# Designing a Helical Minibinder Against an Archaeal ADP-Ribose Pyrophosphatase

The target is an ADP-ribose pyrophosphatase from Euryarchaeota, an enzyme that splits ADP-ribose into AMP and ribose 5-phosphate. The sequence used may be one domain of it.

Target sequence: MIKMKMRPLAVDAIVIYRDRLVFIKRKNEPYKGMLALPGGFVEEGETTEQAAIREVWEETGLKAEILKLVGVYSNPHRDPRGPVVSICYLLKAAGEHKASTDASEVILLKPAEVPMLAFDHNAMISDAEKECNLNGILSEVQEHHDPQQRRPEVP

The binding site mixes several surfaces. A loop running through P115, M116, A118 and F119 is mostly hydrophobic, and M34 and Y31 add to the greasy area. Around it lie charged and polar groups: K25, R78, D120, N122 and E129. Exposed backbone at several points offers further hydrogen bonds.

The binder is a 68-residue helical minibinder, with helix 3 lying across much of the site.

Starting design: MRMSIEELLEEIIRRAFPDAGQAEVQAEIFRKLPREQKRQILLSSAVGAREYDEELAELYEELAERLQ

Modelled complex:
């Protein structure tokens, strides 16, 4: 049988937590040390939705639910590791950010504060603003300020 | 006249990262990236910034043009 050359599949998650978006600080190359959306490769035996929820949980400790598919990002050059396709989801997280010793590669930003991000992640957020009513959803989410929101390890 | 590449980067970092400590760290990371990765980040960042800070988006695009 002919073997098919395959492109790796990943997910990225735009996570609404209170009135902010959730980012992580990358631990590995490429773009080590830059901010990025939570995400990772889809594993055998899970859907892309399950992968997005799992990666958010693993990287942030937040339990999130899918709100909407934002889009598919398939530029062959978007990822320096190879021709990775990413499926981007918009999610909403509930509950408390874990105050744990796993500490603090999690950064919460309002959309206007979002700086340079790894990969094409800024473009994903822009698409969510245009197509998924991201800013409308954020403005509807009103929470009392949480005094435990600080992250002691963030430099 | 025109800002240099380094002056553009310094202005971008100052506007994009309000925390001066994070700005310095992020500038160092960015400077070490390969040229093609720098361009990709700048162009993506310009798309993201356009709605909130058109001047910053233009700085991103200008630096990306200089790095082509």
């Amino acid at each position: 049988m002919i073997k098919m050359k395959m492109r790796p599949l990943a997910v990225d998650a735009i996570v609404i937590y209170r009135d902010r978006l959730v980012f992580i600080k990358r631990k590995n190359e490429p773009y080590k040390g830059m901010l990025a959306l939570p995400g990772g490769f889809v594993e055998e035996g899970e859907t892309t939705e399950q992968a997005a929820i799992r990666e958010v949980w693993e990287e942030t400790g937040l339990k999130a639910e899918i709100l909407k598919l934002v889009g598919v990002y398939s530029n062959p050059h978007r990822d320096p590791r190879g021709p990775v396709v990413s499926i981007c989801y918009l999610l909403k997280a509930a509950g408390e950010h874990k105050a744990s010793t796993d500490a603090s590669e999690v950064i919460l930003l309002k959309p206007a504060e979002v700086p340079m991000l790894a990969f094409d992640h800024n473009a994903m957020i822009s698409d969510a603003e245009k197509e998924c009513n991201l800013n409308g959803i954020l403005s509807e989410v009103q929470e009392h300020h949480d005094p435990q929101q600080r992250r002691p390890e963030v430099p | 006249m025109r800002m240099s590449i380094e002056e553009l980067l310094e202005e971008i970092i100052r506007r994009a990262f309000p925390d001066a400590g994070q700005a310095e760290v992020q500038a160092e990371i960015f400077r070490k990236l390969p040229r093609e990765q720098k361009r990709q980040i700048l162009l993506s960042s310009a798309v993201g910034a356009r709605e909130y800070d058109e001047e910053l988006a233009e700085l991103y695009e200008e630096l990306a043009e200089r790095l082509q």

Every structure and every change in binding described here was computed by a model; none was measured in a laboratory. Each design below was compared with the current lead, which at first is the starting design.

## The Y31 pocket and the P115–M116 loop

The first design combined L33I and L42Y. Binder L33, in the loop before helix 3, packed on target Y31, while L42 made only slight contact with M116. The pair is predicted to weaken binding greatly, so the lead stayed. I33 now packed on N122 instead of Y31, and Y42 still only grazed M116. The whole pose differed, so the contacts don't show which substitution did the harm.

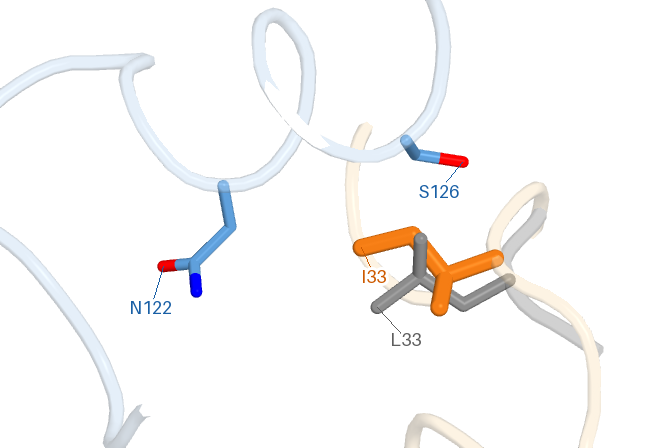
L33I near target N122 and S126, with the old side chain gray, the new one orange and the target blue; the old binder is laid onto the new pose. Each close-up shows one of several predicted models, with close polar atoms joined by dashes; only those that persist from model to model count as bonds in the text.

The next design paired F17M with Q37E. F17 packed on P115 and M116, and Q37, on helix 3, packed on Y31 and P80. It came out far behind in the prediction and was dropped. Both new side chains kept those neighbors. The losses were elsewhere: Q26 and Q40 gave up hydrogen bonds to the backbone of G33 and R78, which may account for part of the drop.

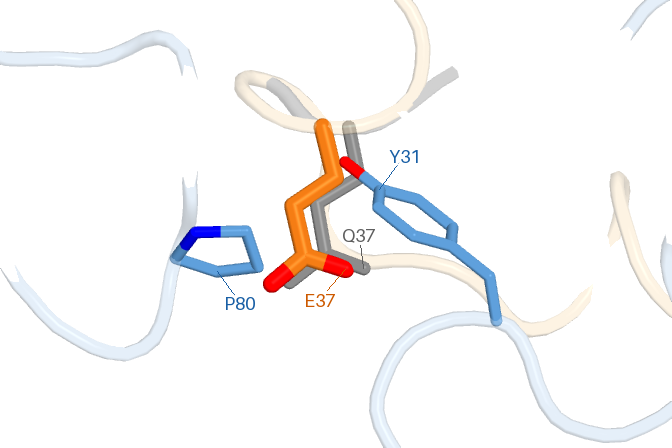
Q37E beside target Y31 and P80.

## Helix 2 beside K25 and G33

Two helix 2 residues changed together in Q22A and Q26F. Q22 lightly touched K25, and the side chain of Q26 hydrogen-bonded to the backbone of G33. By the score this design was far inferior, and the lead was kept. The model settled on no reliable pose, so there are no new contacts to read. One plausible factor is that phenylalanine cannot replace glutamine's hydrogen bond.

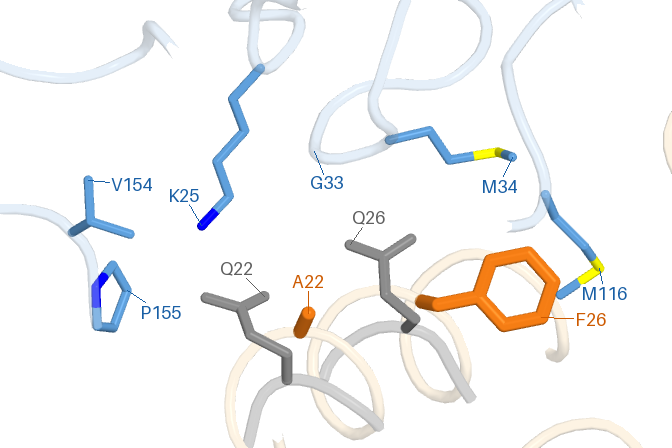
Q26F and Q22A laid onto the earlier design's pose, near target K25, G33, M34 and M116.

A16E and F17L came next. A16 sat at the end of helix 1, just touching P115; F17 packed on P115 and M116. The calculation disfavored the pair, and neither was kept. E16 did gain something, packing on P115 and hydrogen-bonding to the backbone of M116, but L17 held no steady contact. Leucine is smaller than phenylalanine and not aromatic, which may be why it lost its hold.

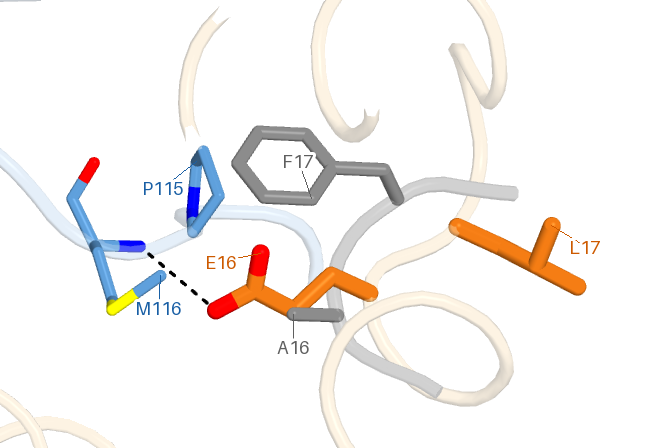
A16E and F17L near target P115 and M116.

L33F was then tried with E51N. L33 packed on Y31, and E51, on helix 3, sat near E129, a residue of like charge. The combination is expected to hurt binding, and the lead was unchanged. F33 reached both Y31 and M34, and N51 removed the unfavorable charge pairing, yet I41 lost its packing on A118 and F119. The bulkier ring may have disturbed that neighboring contact.

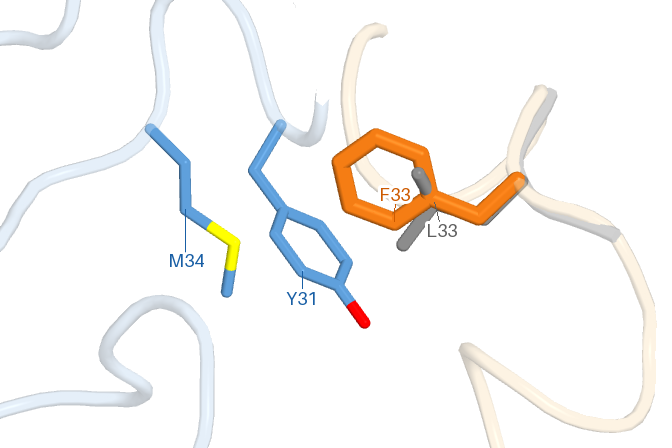
L33F beside target Y31 and M34.

F17Y and Q26F followed, again altering the residue on P115 and M116 and the one bonded to the backbone of G33. Predicted binding fell sharply, and the lead survived. With no dependable pose, the contacts cannot explain the result or separate the two substitutions.

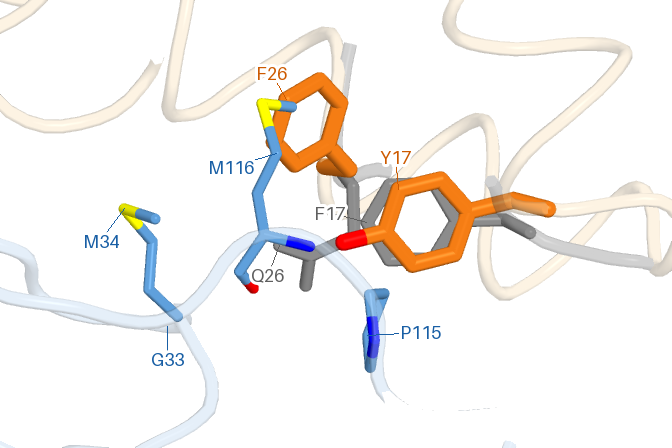
F17Y and Q26F laid onto the earlier design's pose, near target G33, M34, P115 and M116.

## Helix 3 along D120, P111 and E129

The next design carried S44N and Y52R. S44 packed on D120 and hydrogen-bonded to the backbone of N122 and A123. Y52 packed on P111, A112 and E129, with hydrogen bonds to E129 and N135. This design is predicted to strengthen binding, and both substitutions were carried forward. N44 kept D120 and hydrogen-bonded to the backbone of F119. R52 formed a salt bridge with E129, packed on P111 and hydrogen-bonded to its backbone. A positive charge facing E129 probably helped, though the two substitutions were not tested apart.

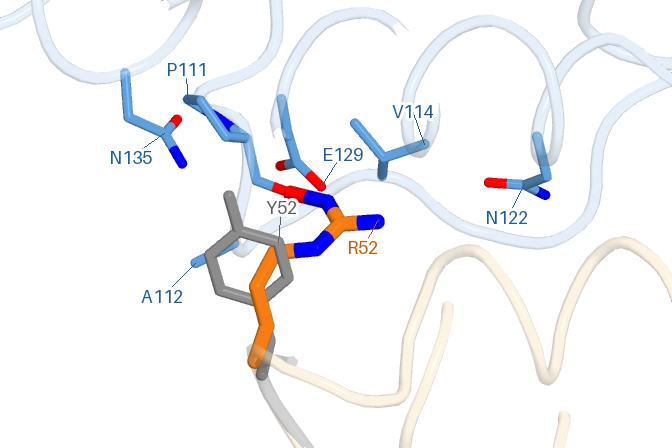
Y52R near target P111, A112, V114, N122, E129 and N135.

On this new lead, I13L was combined with Y60V. I13 barely met M116, while Y60, on helix 4, packed on it. The result was far inferior by the score, so the lead held. Neither L13 nor V60 kept a steady contact, and R52 lost its packing on P111. Valine, much smaller than tyrosine, may simply have fallen short of M116.

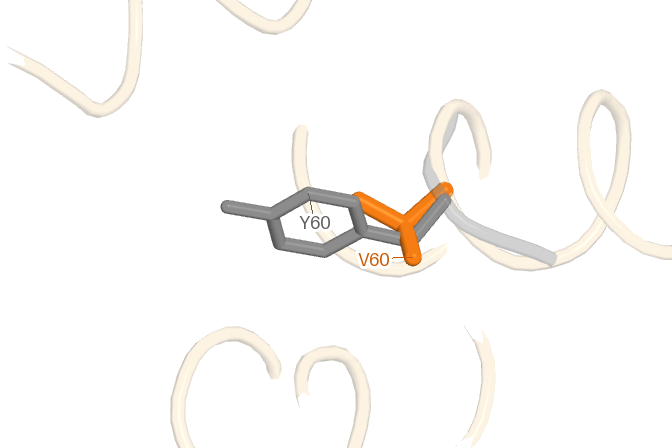
Y60V with the old binder laid onto the new pose; no target residue is close enough to be drawn.

Q26G and R52K came together next, affecting the hydrogen bond to G33's backbone and the arginine at P111 and E129. Binding is predicted to be much weaker, and the pair was set aside. K52 kept the salt bridge with E129 but lost P111, and G26 only brushed P115. Glycine has no side chain to make the lost hydrogen bond. The pose also shifted, bringing binder D19 near target E113, another negative charge.

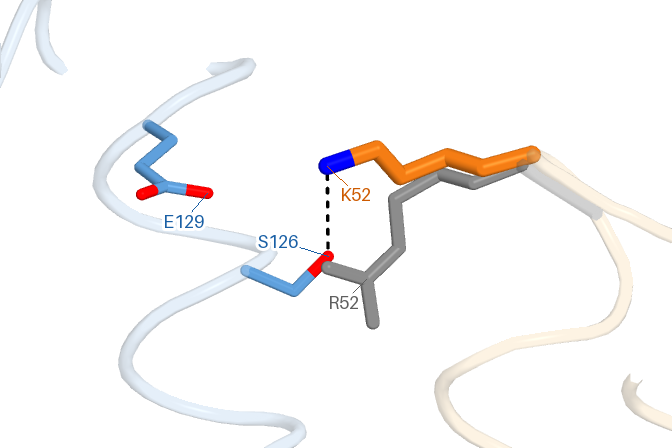
R52K near target S126 and E129, with the old binder laid onto the new pose.

## From R78 across to K25

A16Y and Q40N were introduced together. A16 packed on P115, and Q40 packed on R78 while hydrogen-bonding to the backbone of H77. The design came out behind in the prediction, leaving the lead in place. Y16 found no steady contact, and N40 only skimmed H77, R78 and F119. Asparagine's shorter side chain may explain the weaker hold there, but the hydrogen bond from Q26 to G33's backbone was lost too.

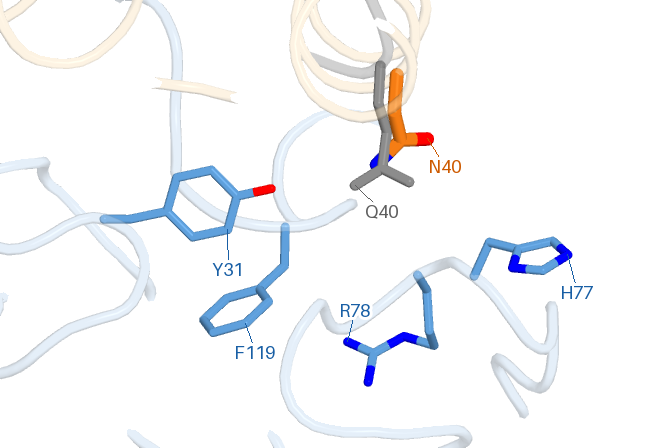
Q40N near target Y31, H77, R78 and F119.

F17Y returned, this time with Q22E. F17 packed on P115 and M116, and Q22 hydrogen-bonded to K25. The calculation favored this design, which became the current lead. Y17 kept both neighbors, and E22 formed a salt bridge with K25. Opposite charges offer a likely reason, though the contribution of F17Y was not isolated.

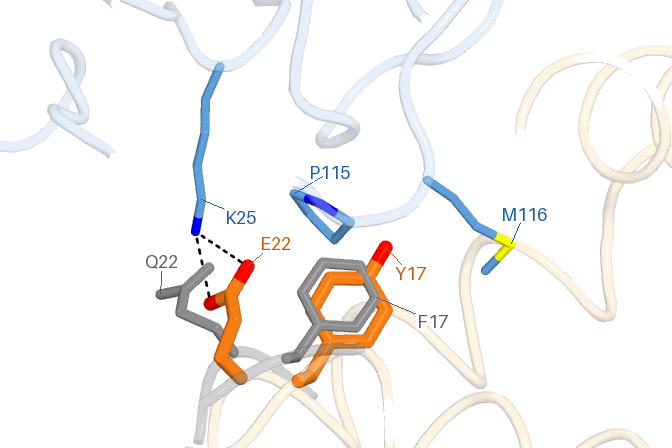
F17Y and Q22E near target K25, P115 and M116.

## Y31, M116 and the P111 corner

Q37W and Y60E tested the residue packed on Y31 and P80 alongside the one packed on M116. Together they are expected to hurt, and the lead stood. W37 kept its neighbors and added P30, but E60 barely touched M116, and Y17 lost its packing on that same residue. A charged side chain is a poor match for methionine, which may have outweighed the tryptophan's extra contact.

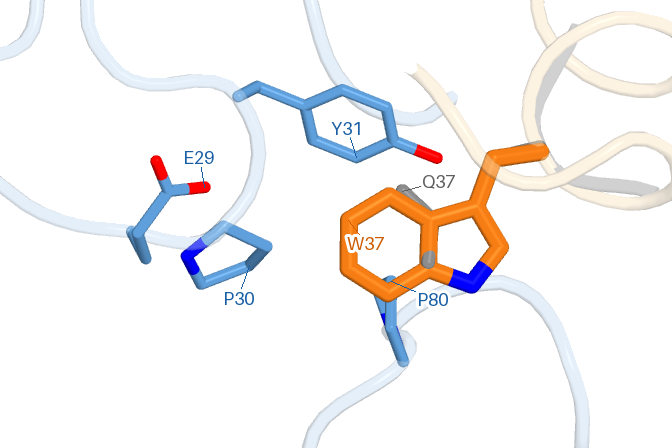
Q37W near target E29, P30, Y31 and P80.

Q26L and R52S removed two polar side chains that hydrogen-bonded to target backbone, Q26 at G33 and R52 at P111. Predicted binding dropped heavily, so both were discarded. L26 lightly touched Y31 and F119, S52 touched nothing steadily, and the pose shifted enough to lose the E22–K25 salt bridge. Neither new side chain replaced the hydrogen bond it gave up, a probable cause.

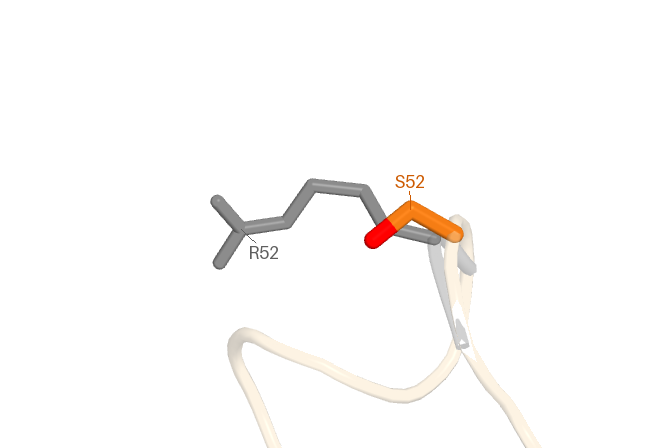
R52S with the old binder laid onto the new pose; no target residue is close enough to be drawn.

F30I and S45R changed a phenylalanine packed on M116 and a serine that lightly touched M116, L117 and N122. The design ranked far behind the lead by the score and went no further. The model gave no trustworthy pose, so the cause stays open; a large charged arginine beside a hydrophobic loop is one suspect.

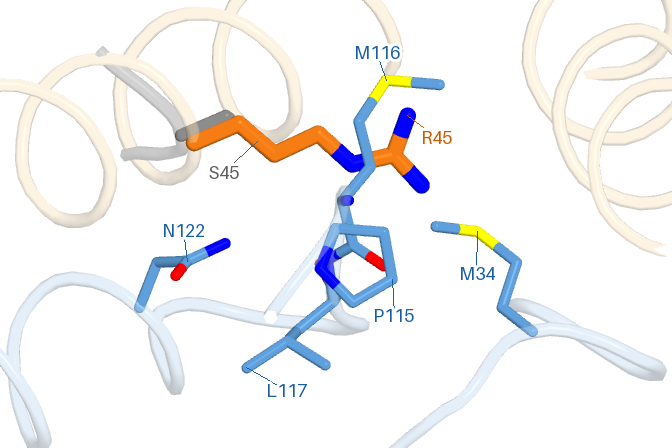
S45R laid onto the earlier design's pose, near target M34, P115, M116, L117 and N122.

L33I came back with N44W. L33 packed on Y31; N44 packed on D120 and hydrogen-bonded to F119's backbone. The calculation strongly disfavored the pair, and the lead remained. I33 lost steady contact, while W44 moved onto P115 as the pose shifted. Tryptophan's bulk may not fit where asparagine sat.

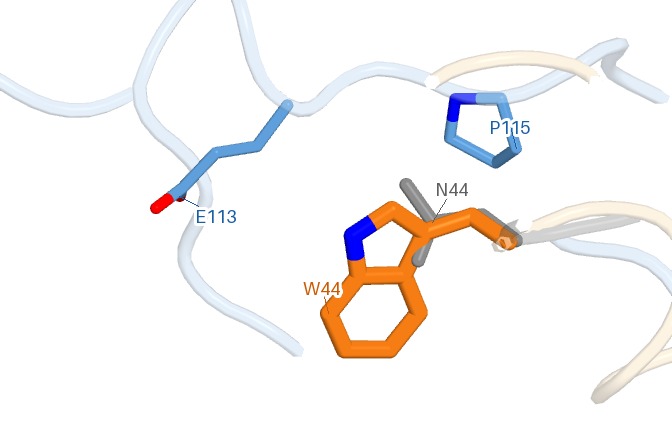
N44W near target E113 and P115, with the old binder laid onto the new pose.

Q37E was also retried, now with R52V. Q37 packed on Y31 and P80, and R52 on P111, with a hydrogen bond to its backbone. A large loss of binding is predicted, and the lead was retained. In a different pose, E37 hydrogen-bonded to S126 but sat near E129, where like charges should repel. V52 made no steady contact.

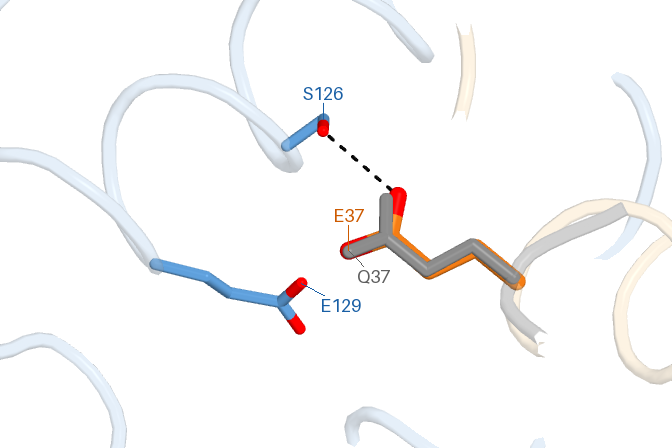
Q37E near target S126 and E129, with the old binder laid onto the new pose.

## The final design

The overall best is the design carrying F17Y, Q22E, S44N and Y52R, predicted to bind far better than the starting design.

Final design: MRMSIEELLEEIIRRAYPDAGEAEVQAEIFRKLPREQKRQILLNSAVGARERDEELAELYEELAERLQ

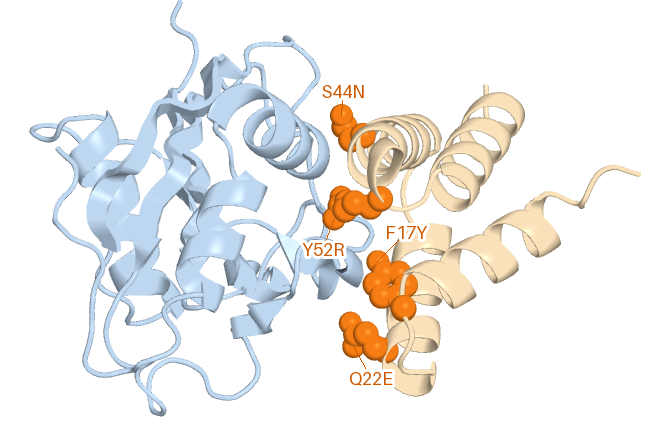
The whole final complex, with the target pale blue, the binder pale orange and the side chains that differ from the start shown as orange spheres.

## What this target wants from a binder

The predictions favor an aromatic side chain at position 17 against P115 and M116: tyrosine sits in the final design, while the designs with methionine or leucine there fell behind. Tyrosine at 60 and phenylalanine at 30 also cover M116, and no replacement tried at either held up. I41 sits at the center, packed on Y31, M34, M116, A118 and F119; it was never varied, but several weaker designs lost part of its packing.

Polar positions need a matching partner. Glutamate at 22 suits K25. Glutamine at 26 reaches G33's backbone, and phenylalanine, glycine and leucine all came with large predicted losses. Glutamine at 40 seems better than the shorter asparagine, and asparagine at 44 better than tryptophan. At 52, arginine is favored over tyrosine, lysine, serine and valine. Its contacts with P111 persist in the final design, whereas its salt bridge with E129 does not appear there, so charge alone is probably not the whole story.

Leucine at 33 and glutamine at 37 are best left alone on present evidence. What to avoid is extra negative charge near E129, charge against M116, and bulk or lost hydrogen bonds where the fit is already close. Because substitutions were tested in pairs, these position-by-position lessons remain tentative.